# Shaping a nanobody against ribosomal protein eL30

The target is eL30, a protein of the large ribosomal subunit, here from flowering plants. The nanobody addresses a site made of helical segments and neighboring loops.

Target sequence: MVAAKKTKKTHESINNRLALVMKSGKYTLGYKTVLKSLRSSKGKLIIIANNCPPLRKSEIEYYAMLAKVGVHHYNGNNVDLGTACGKYYRVCCLSIVDPGDSDIIKTLPGDQ

Starting nanobody: QLQLVESGGGLVQAGGSMRLSCAASGTFNILNMGWHRQAPGKQRELVAIIASRTTYYDDSVKGRFTISRDNTKNTVYLQMNSLKVEDTAVYYCAALTDEYTGGSPKEKRYWGQGTQVTVSS

The site includes target residues Ala19, Lys23, Val79, Asp80 and Thr83 in helices, and the loop from Gly86 to Arg90. Numbering is sequential along each chain and follows no antibody scheme.

All structures here are computed, so every effect on binding is a prediction, not a measurement. Each round makes replacements in the baseline, the best nanobody so far.

## Ile50→Phe and Ser52→Lys

What do Ile50→Phe and Ser52→Lys do in CDR2? The pair comes out behind in the prediction and is dropped. Ser52 hydrogen-bonds to target Asp80 through both backbone and side chain, whereas lysine hardly reaches it despite the complementary charge. Phe50 loses isoleucine's faint contact with target Thr83. The missing hydrogen bonds are a plausible cause, though neither replacement is tested alone.

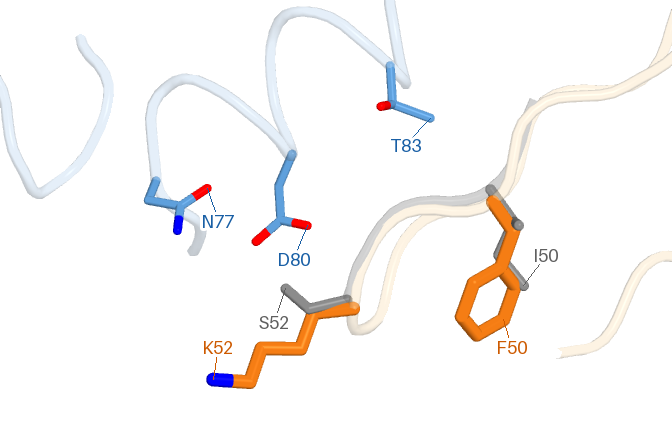
Ser52→Lys and Ile50→Phe near target Asn77, Asp80 and Thr83, with old side chains gray, new ones orange and target residues blue. The close-ups each come from a single predicted structure, whose polar contacts are dashed; the text follows the consensus of the predictions, so the two can differ.

## Gly34→Tyr

How does Gly34→Tyr in CDR1 fare? Predicted affinity is about the same, and the baseline stays. Glycine's backbone hydrogen bond to target Tyr88 gives way to packing against that residue. Neighboring contacts shift in both directions, so gains and losses may cancel.

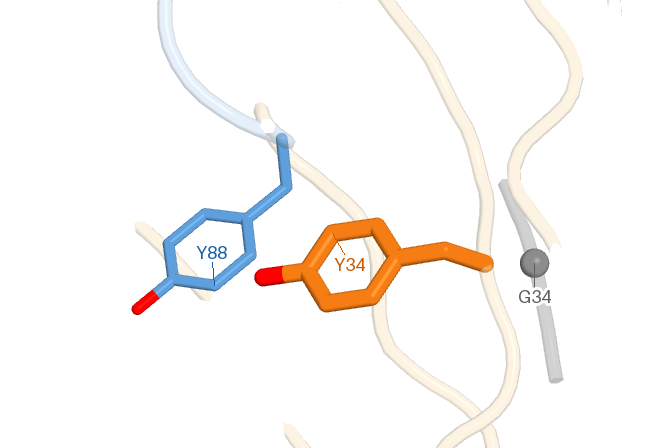
Gly34→Tyr beside target Tyr88.

## Ile49→Tyr and Ala94→Tyr

What follows from Ile49→Tyr in CDR2 with Ala94→Tyr in CDR3? The calculation strongly disfavors the pair, which is set aside. Ile49 rests against target Thr83, Gly86, Lys87 and Tyr88, and Ala94 also meets that tyrosine. The variant cannot be placed reliably on the target, perhaps because one or both rings crowd the loop.

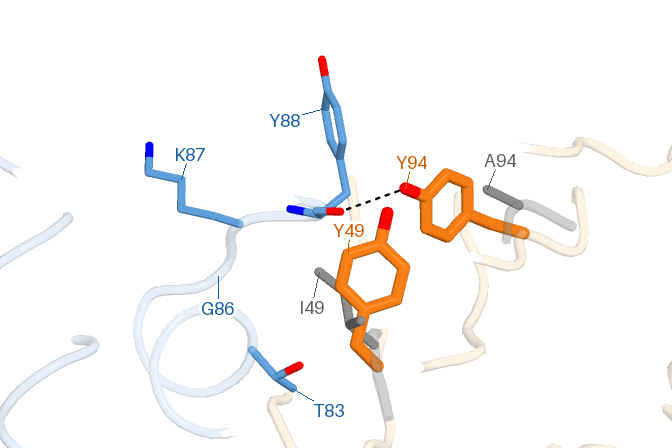
Ile49→Tyr and Ala94→Tyr with target Thr83, Gly86, Lys87 and Tyr88.

## Ile49→Tyr

What does Ile49→Tyr do alone? Predicted affinity is again far lower, so isoleucine stays. Its contacts with target Thr83 and the loop give way to an uncertain binding arrangement. This replacement suffices for a large loss, probably through poor fit, while the effect of Tyr94 remains unknown.

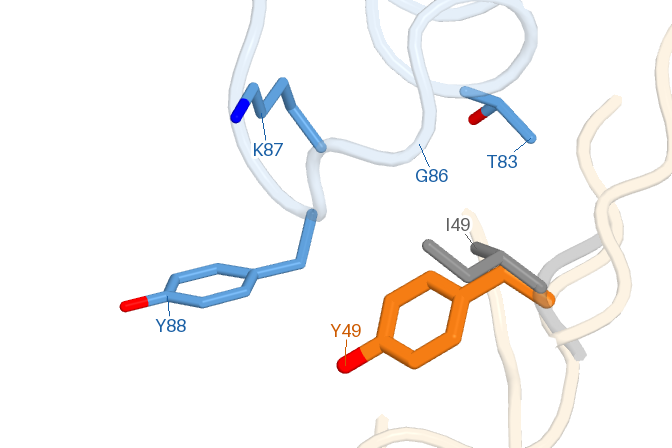
Ile49→Tyr with target Thr83, Gly86, Lys87 and Tyr88.

## Ala51→Val

How does the design respond to Ala51→Val in CDR2? The replacement is expected to hurt greatly and is not kept. Alanine's methyl group lies against target Thr83, and with valine the model finds no dependable placement. There may be no room for a branched side chain so near the helix.

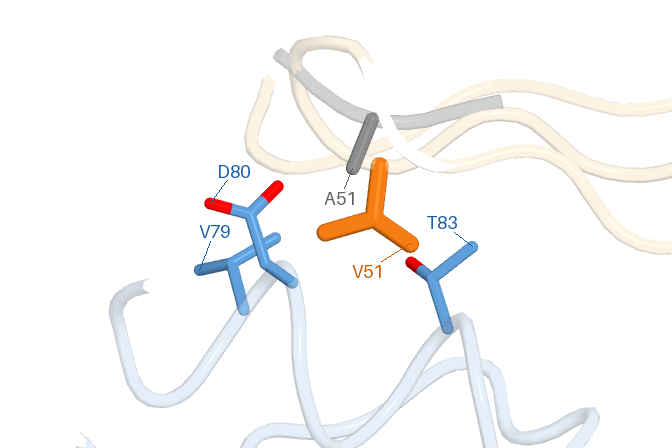
Ala51→Val, laid onto the earlier design's pose, near target Val79, Asp80 and Thr83.

## Asn32→Ala and Tyr56→Asn

What happens with Asn32→Ala in CDR1 and Tyr56→Asn in CDR2? They come out roughly level in the prediction, leaving the baseline unchanged. Ala32 gives up a hydrogen bond to target Thr83. Asn56 loses tyrosine's packing against target Ala19, Cys85 and Gly86, but hydrogen-bonds to the backbone of target Thr83 and Ala84, which may compensate.

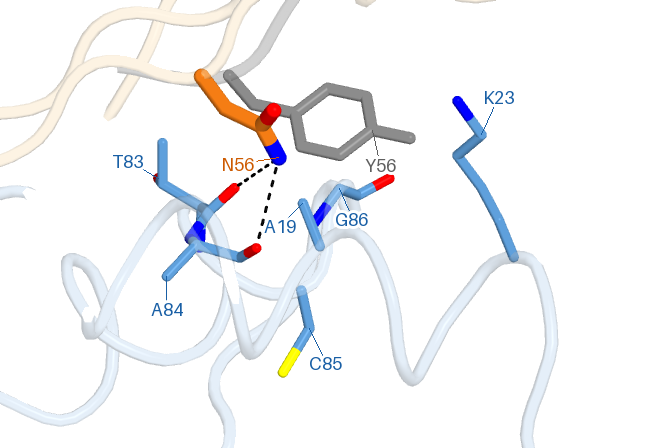
Tyr56→Asn among target Ala19, Lys23 and Thr83 through Gly86.

## Thr54→Lys and Leu96→Val

Where do Thr54→Lys in CDR2 and Leu96→Val in CDR3 lead? The modelled interface deteriorates sharply, and both are discarded. Thr54 hydrogen-bonds to target Tyr74 and sits against target Asp80, Thr83 and Ala84, while Leu96 covers target Tyr88 and Tyr89. The variant has no trustworthy docking geometry. Lysine may be too long or valine too short, but this round cannot separate them.

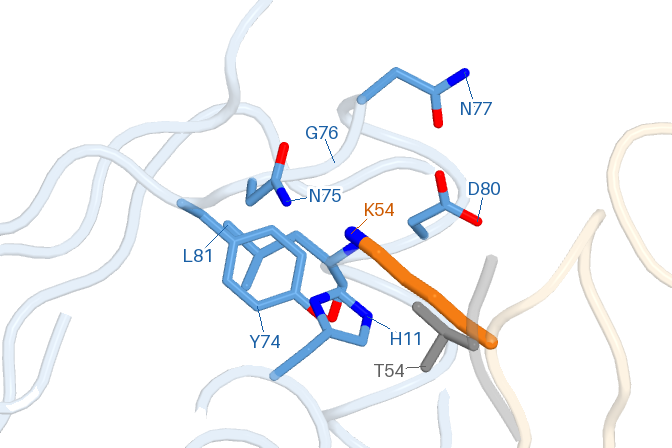
Thr54→Lys, laid onto the earlier design's pose, near target residues including Tyr74, Asn75 and Asp80.

## Asn32→His

What is the effect of Asn32→His in CDR1? Predicted affinity is lower, so asparagine remains. It hydrogen-bonds to target Thr83, whereas the histidine variant's placement is uncertain. Since the design with Ala32 loses that bond and holds level, albeit with a second replacement, the ring's bulk is a likelier cause than the bond alone.

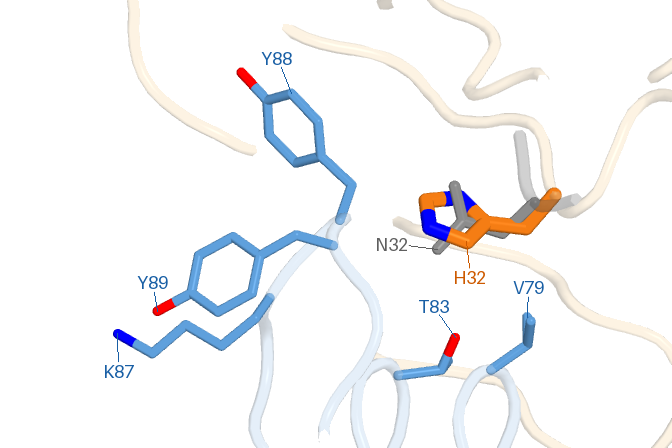
Asn32→His near target Val79, Thr83 and Lys87 through Tyr89.

## Arg53→Ala

What comes of Arg53→Ala in CDR2? The prediction scarcely moves, and the baseline stands. Arg53 hydrogen-bonds to target Asn75 and, through its backbone, to target Asp80, while alanine only grazes the latter. Those bonds may yield little net benefit, as is common for polar contacts competing with water.

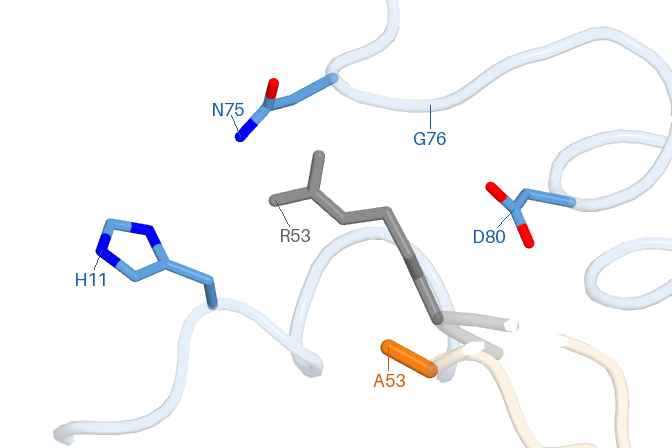
Arg53→Ala near target His11, Asn75, Gly76 and Asp80.

## Ala94→Arg and Arg109→Leu

How do Ala94→Arg and Arg109→Leu in CDR3 fare? The pair comes out ahead in the prediction and enters the baseline. Both positions touch target Tyr88 before and after. Elsewhere, binder Asn32 trades its hydrogen bond to target Thr83 for one to the backbone of target Tyr88, and CDR2 gains backbone hydrogen bonds. Leucine may give the aromatic ring a better nonpolar partner, but neither replacement can take sole credit.

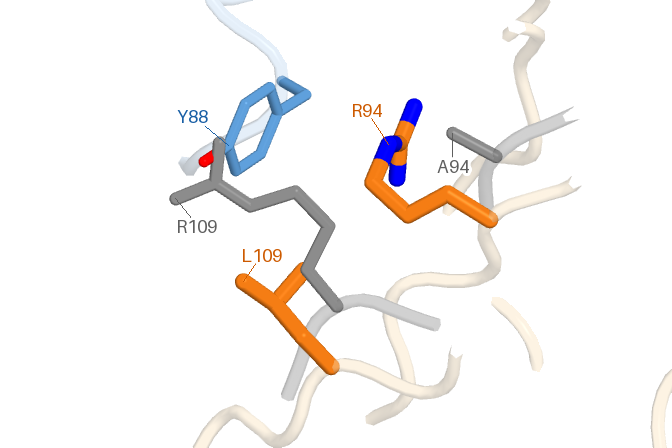
Ala94→Arg and Arg109→Leu around target Tyr88.

## Thr54→Ala

What does Thr54→Ala do in CDR2? It is expected to help and is carried forward. Alanine gives up the hydrogen bonds that threonine makes to target Asp80 in this baseline, yet still nestles against target Asp80, Thr83 and Ala84. Binder Ser52 also loses its side-chain bond, but binder Ala51 gains contact with target Thr83, and binder Tyr56 with target Ala19 and Lys23. The smaller residue may let CDR2 settle more snugly.

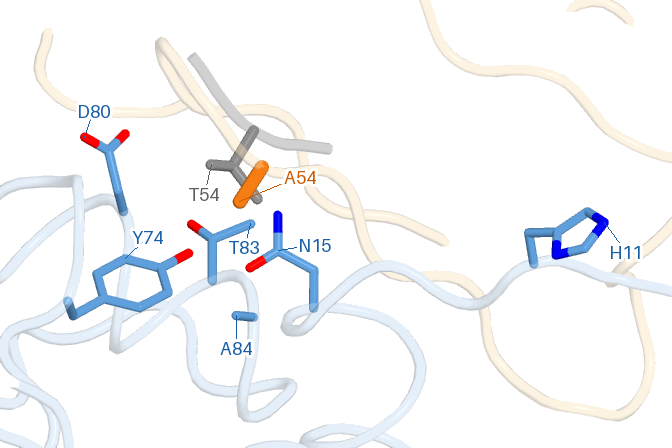
Thr54→Ala near target residues including Tyr74, Asp80, Thr83 and Ala84.

## Arg94→Ser and Leu109→Asp

What happens when CDR3 takes Arg94→Ser and Leu109→Asp? Predicted affinity is much lower, and neither is retained. Ser94 loses steady contact with target Tyr88, while Asp109 still lies against it. A carboxylate is costly to strip of water and suits an aromatic face poorly, so both the charge and the lost packing could contribute.

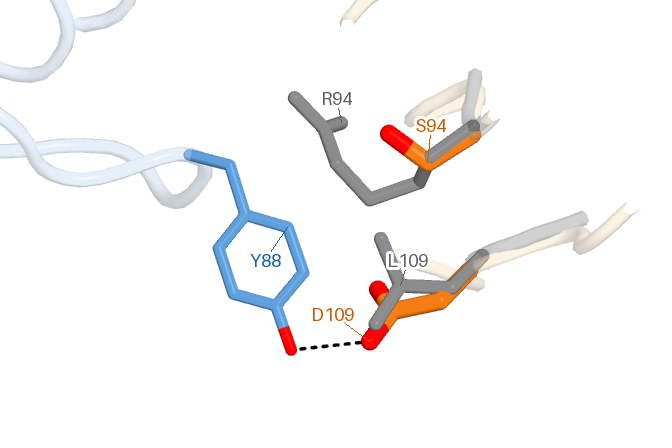
Leu109→Asp and Arg94→Ser around target Tyr88.

## Ile49→Arg

How does Ile49→Arg in CDR2 compare? It falls far behind in the prediction and is dropped. Isoleucine's packing across target Thr83 and Gly86 through Tyr88 is replaced by no well-defined arrangement. Together with the tyrosine result, this suggests a space suited to a compact nonpolar side chain.

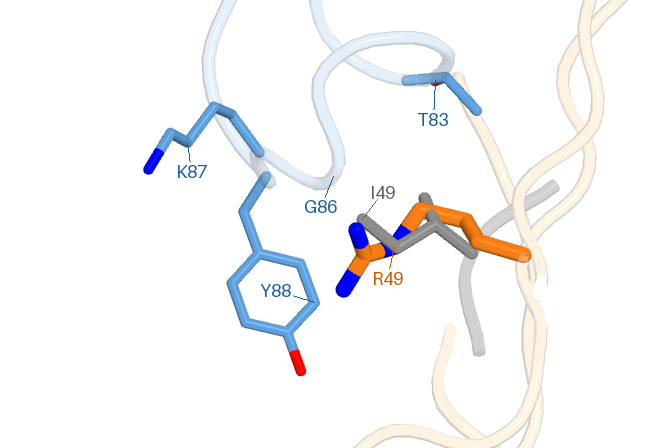
Ile49→Arg with target Thr83, Gly86, Lys87 and Tyr88.

## Arg94→Ala and Glu107→Asp

What do Arg94→Ala and Glu107→Asp do in CDR3? The modelled interface improves, making this the new baseline. Alanine, the starting residue at 94, maintains contact with target Tyr88. Asp107 keeps the salt bridge to target Arg90 but sheds glutamate's packing and its hydrogen bond to that residue's backbone. These contacts do not explain the gain, though Arg94 appears dispensable.

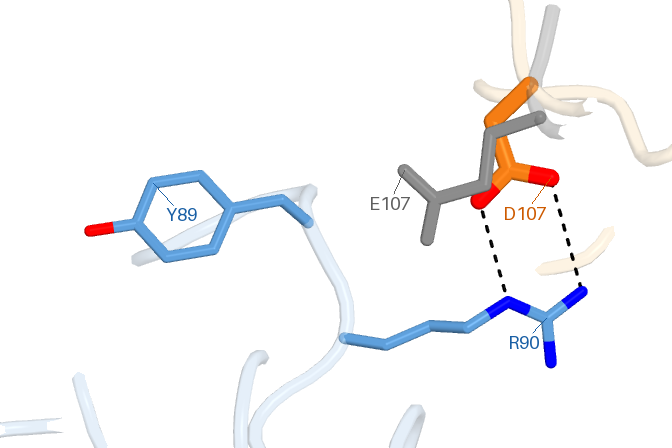
Glu107→Asp beside target Tyr89 and Arg90.

## Ser52→Arg and Ala94→Thr

What results from Ser52→Arg in CDR2 with Ala94→Thr in CDR3? The pair is disfavored by the calculation, so the baseline holds. Arg52 keeps the backbone hydrogen bond to target Asp80 but adds no salt bridge. Thr94 loses steady contact with target Tyr88, and binder Asn32 loses contacts with target Val79, Thr83 and Tyr88. Either replacement could be disturbing the fit.

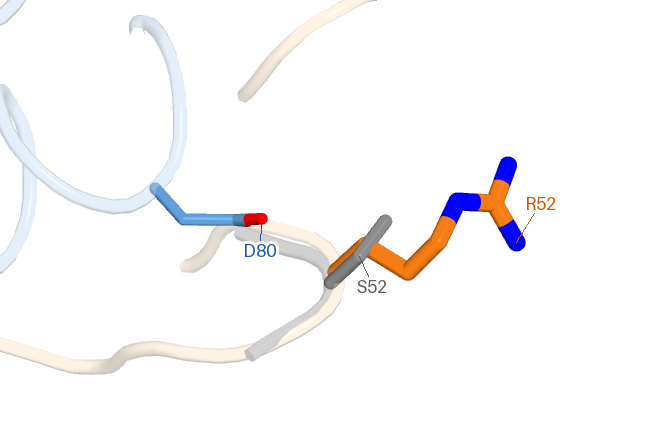
Ser52→Arg beside target Asp80.

## Asp58→Gln and Leu96→Trp

How do Asp58→Gln in CDR2 and Leu96→Trp in CDR3 turn out? Together they are expected to hurt and are left out. Gln58 loses a marginal contact with target Lys23. Tryptophan extends leucine's contact with target Tyr88 to target Val79, Tyr89 and Arg90, but binder Asn32 and Ile49 each lose contacts. The large ring may gain its reach at its neighbors' expense, although its effect is not isolated.

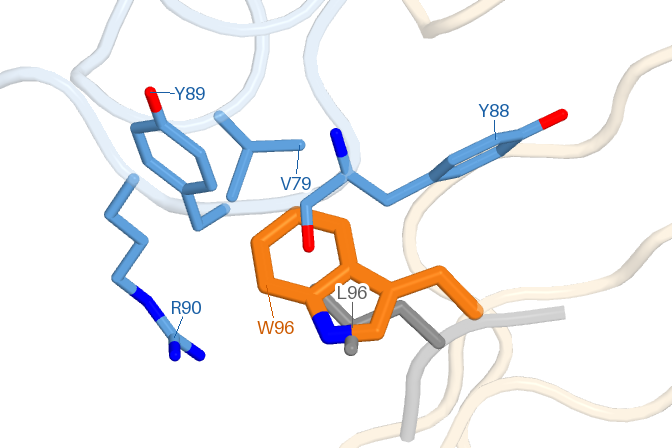
Leu96→Trp with target Val79, Tyr88, Tyr89 and Arg90.

## The resulting design

The best design overall carries Thr54→Ala, Glu107→Asp and Arg109→Leu, with position 94 back at alanine. Its predicted affinity is far higher than that of the start, and its interface is modelled with confidence.

Final sequence: QLQLVESGGGLVQAGGSMRLSCAASGTFNILNMGWHRQAPGKQRELVAIIASRATYYDDSVKGRFTISRDNTKNTVYLQMNSLKVEDTAVYYCAALTDEYTGGSPKDKLYWGQGTQVTVSS

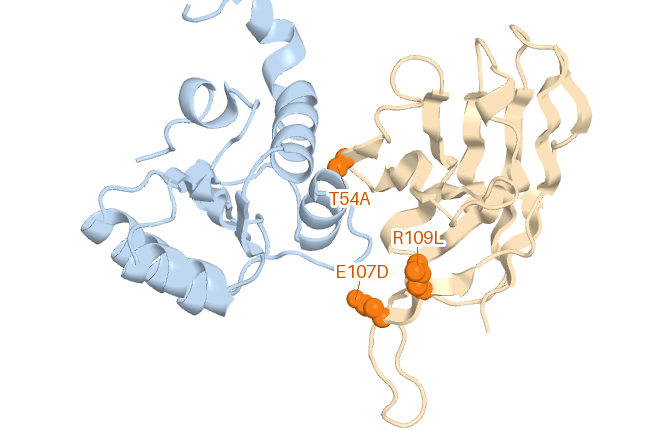
The whole final complex, with the target pale blue, the binder pale orange and side chains that differ from the start as orange spheres.

## What this target wants from a binder

The predictions favor nonpolar packing around target Tyr88, supplied by binder Ile49, Ala94, Leu96 and Leu109, with hydrogen bonds from binder Asn32 and His36. Against the target helix bearing Asp80 and Thr83, they favor small residues: binder Ala51, Ser52 and Ala54. Binder Tyr56 spans the two helices. Acidic side chains complete the modelled interface, with binder Asp98 and Asp107 pairing with target Arg90, and binder Asp59 with target Lys23.

Single replacements in the binder argue against tyrosine or arginine at 49, valine at 51 and histidine at 32. Paired ones caution, less specifically, against long basic residues at 52 and 54, serine or threonine at 94, valine or tryptophan at 96 and aspartate at 109. Binder positions 34 and 53 appear more tolerant. Overall, the calculation favors a close fit over added bulk or a longer list of contacts.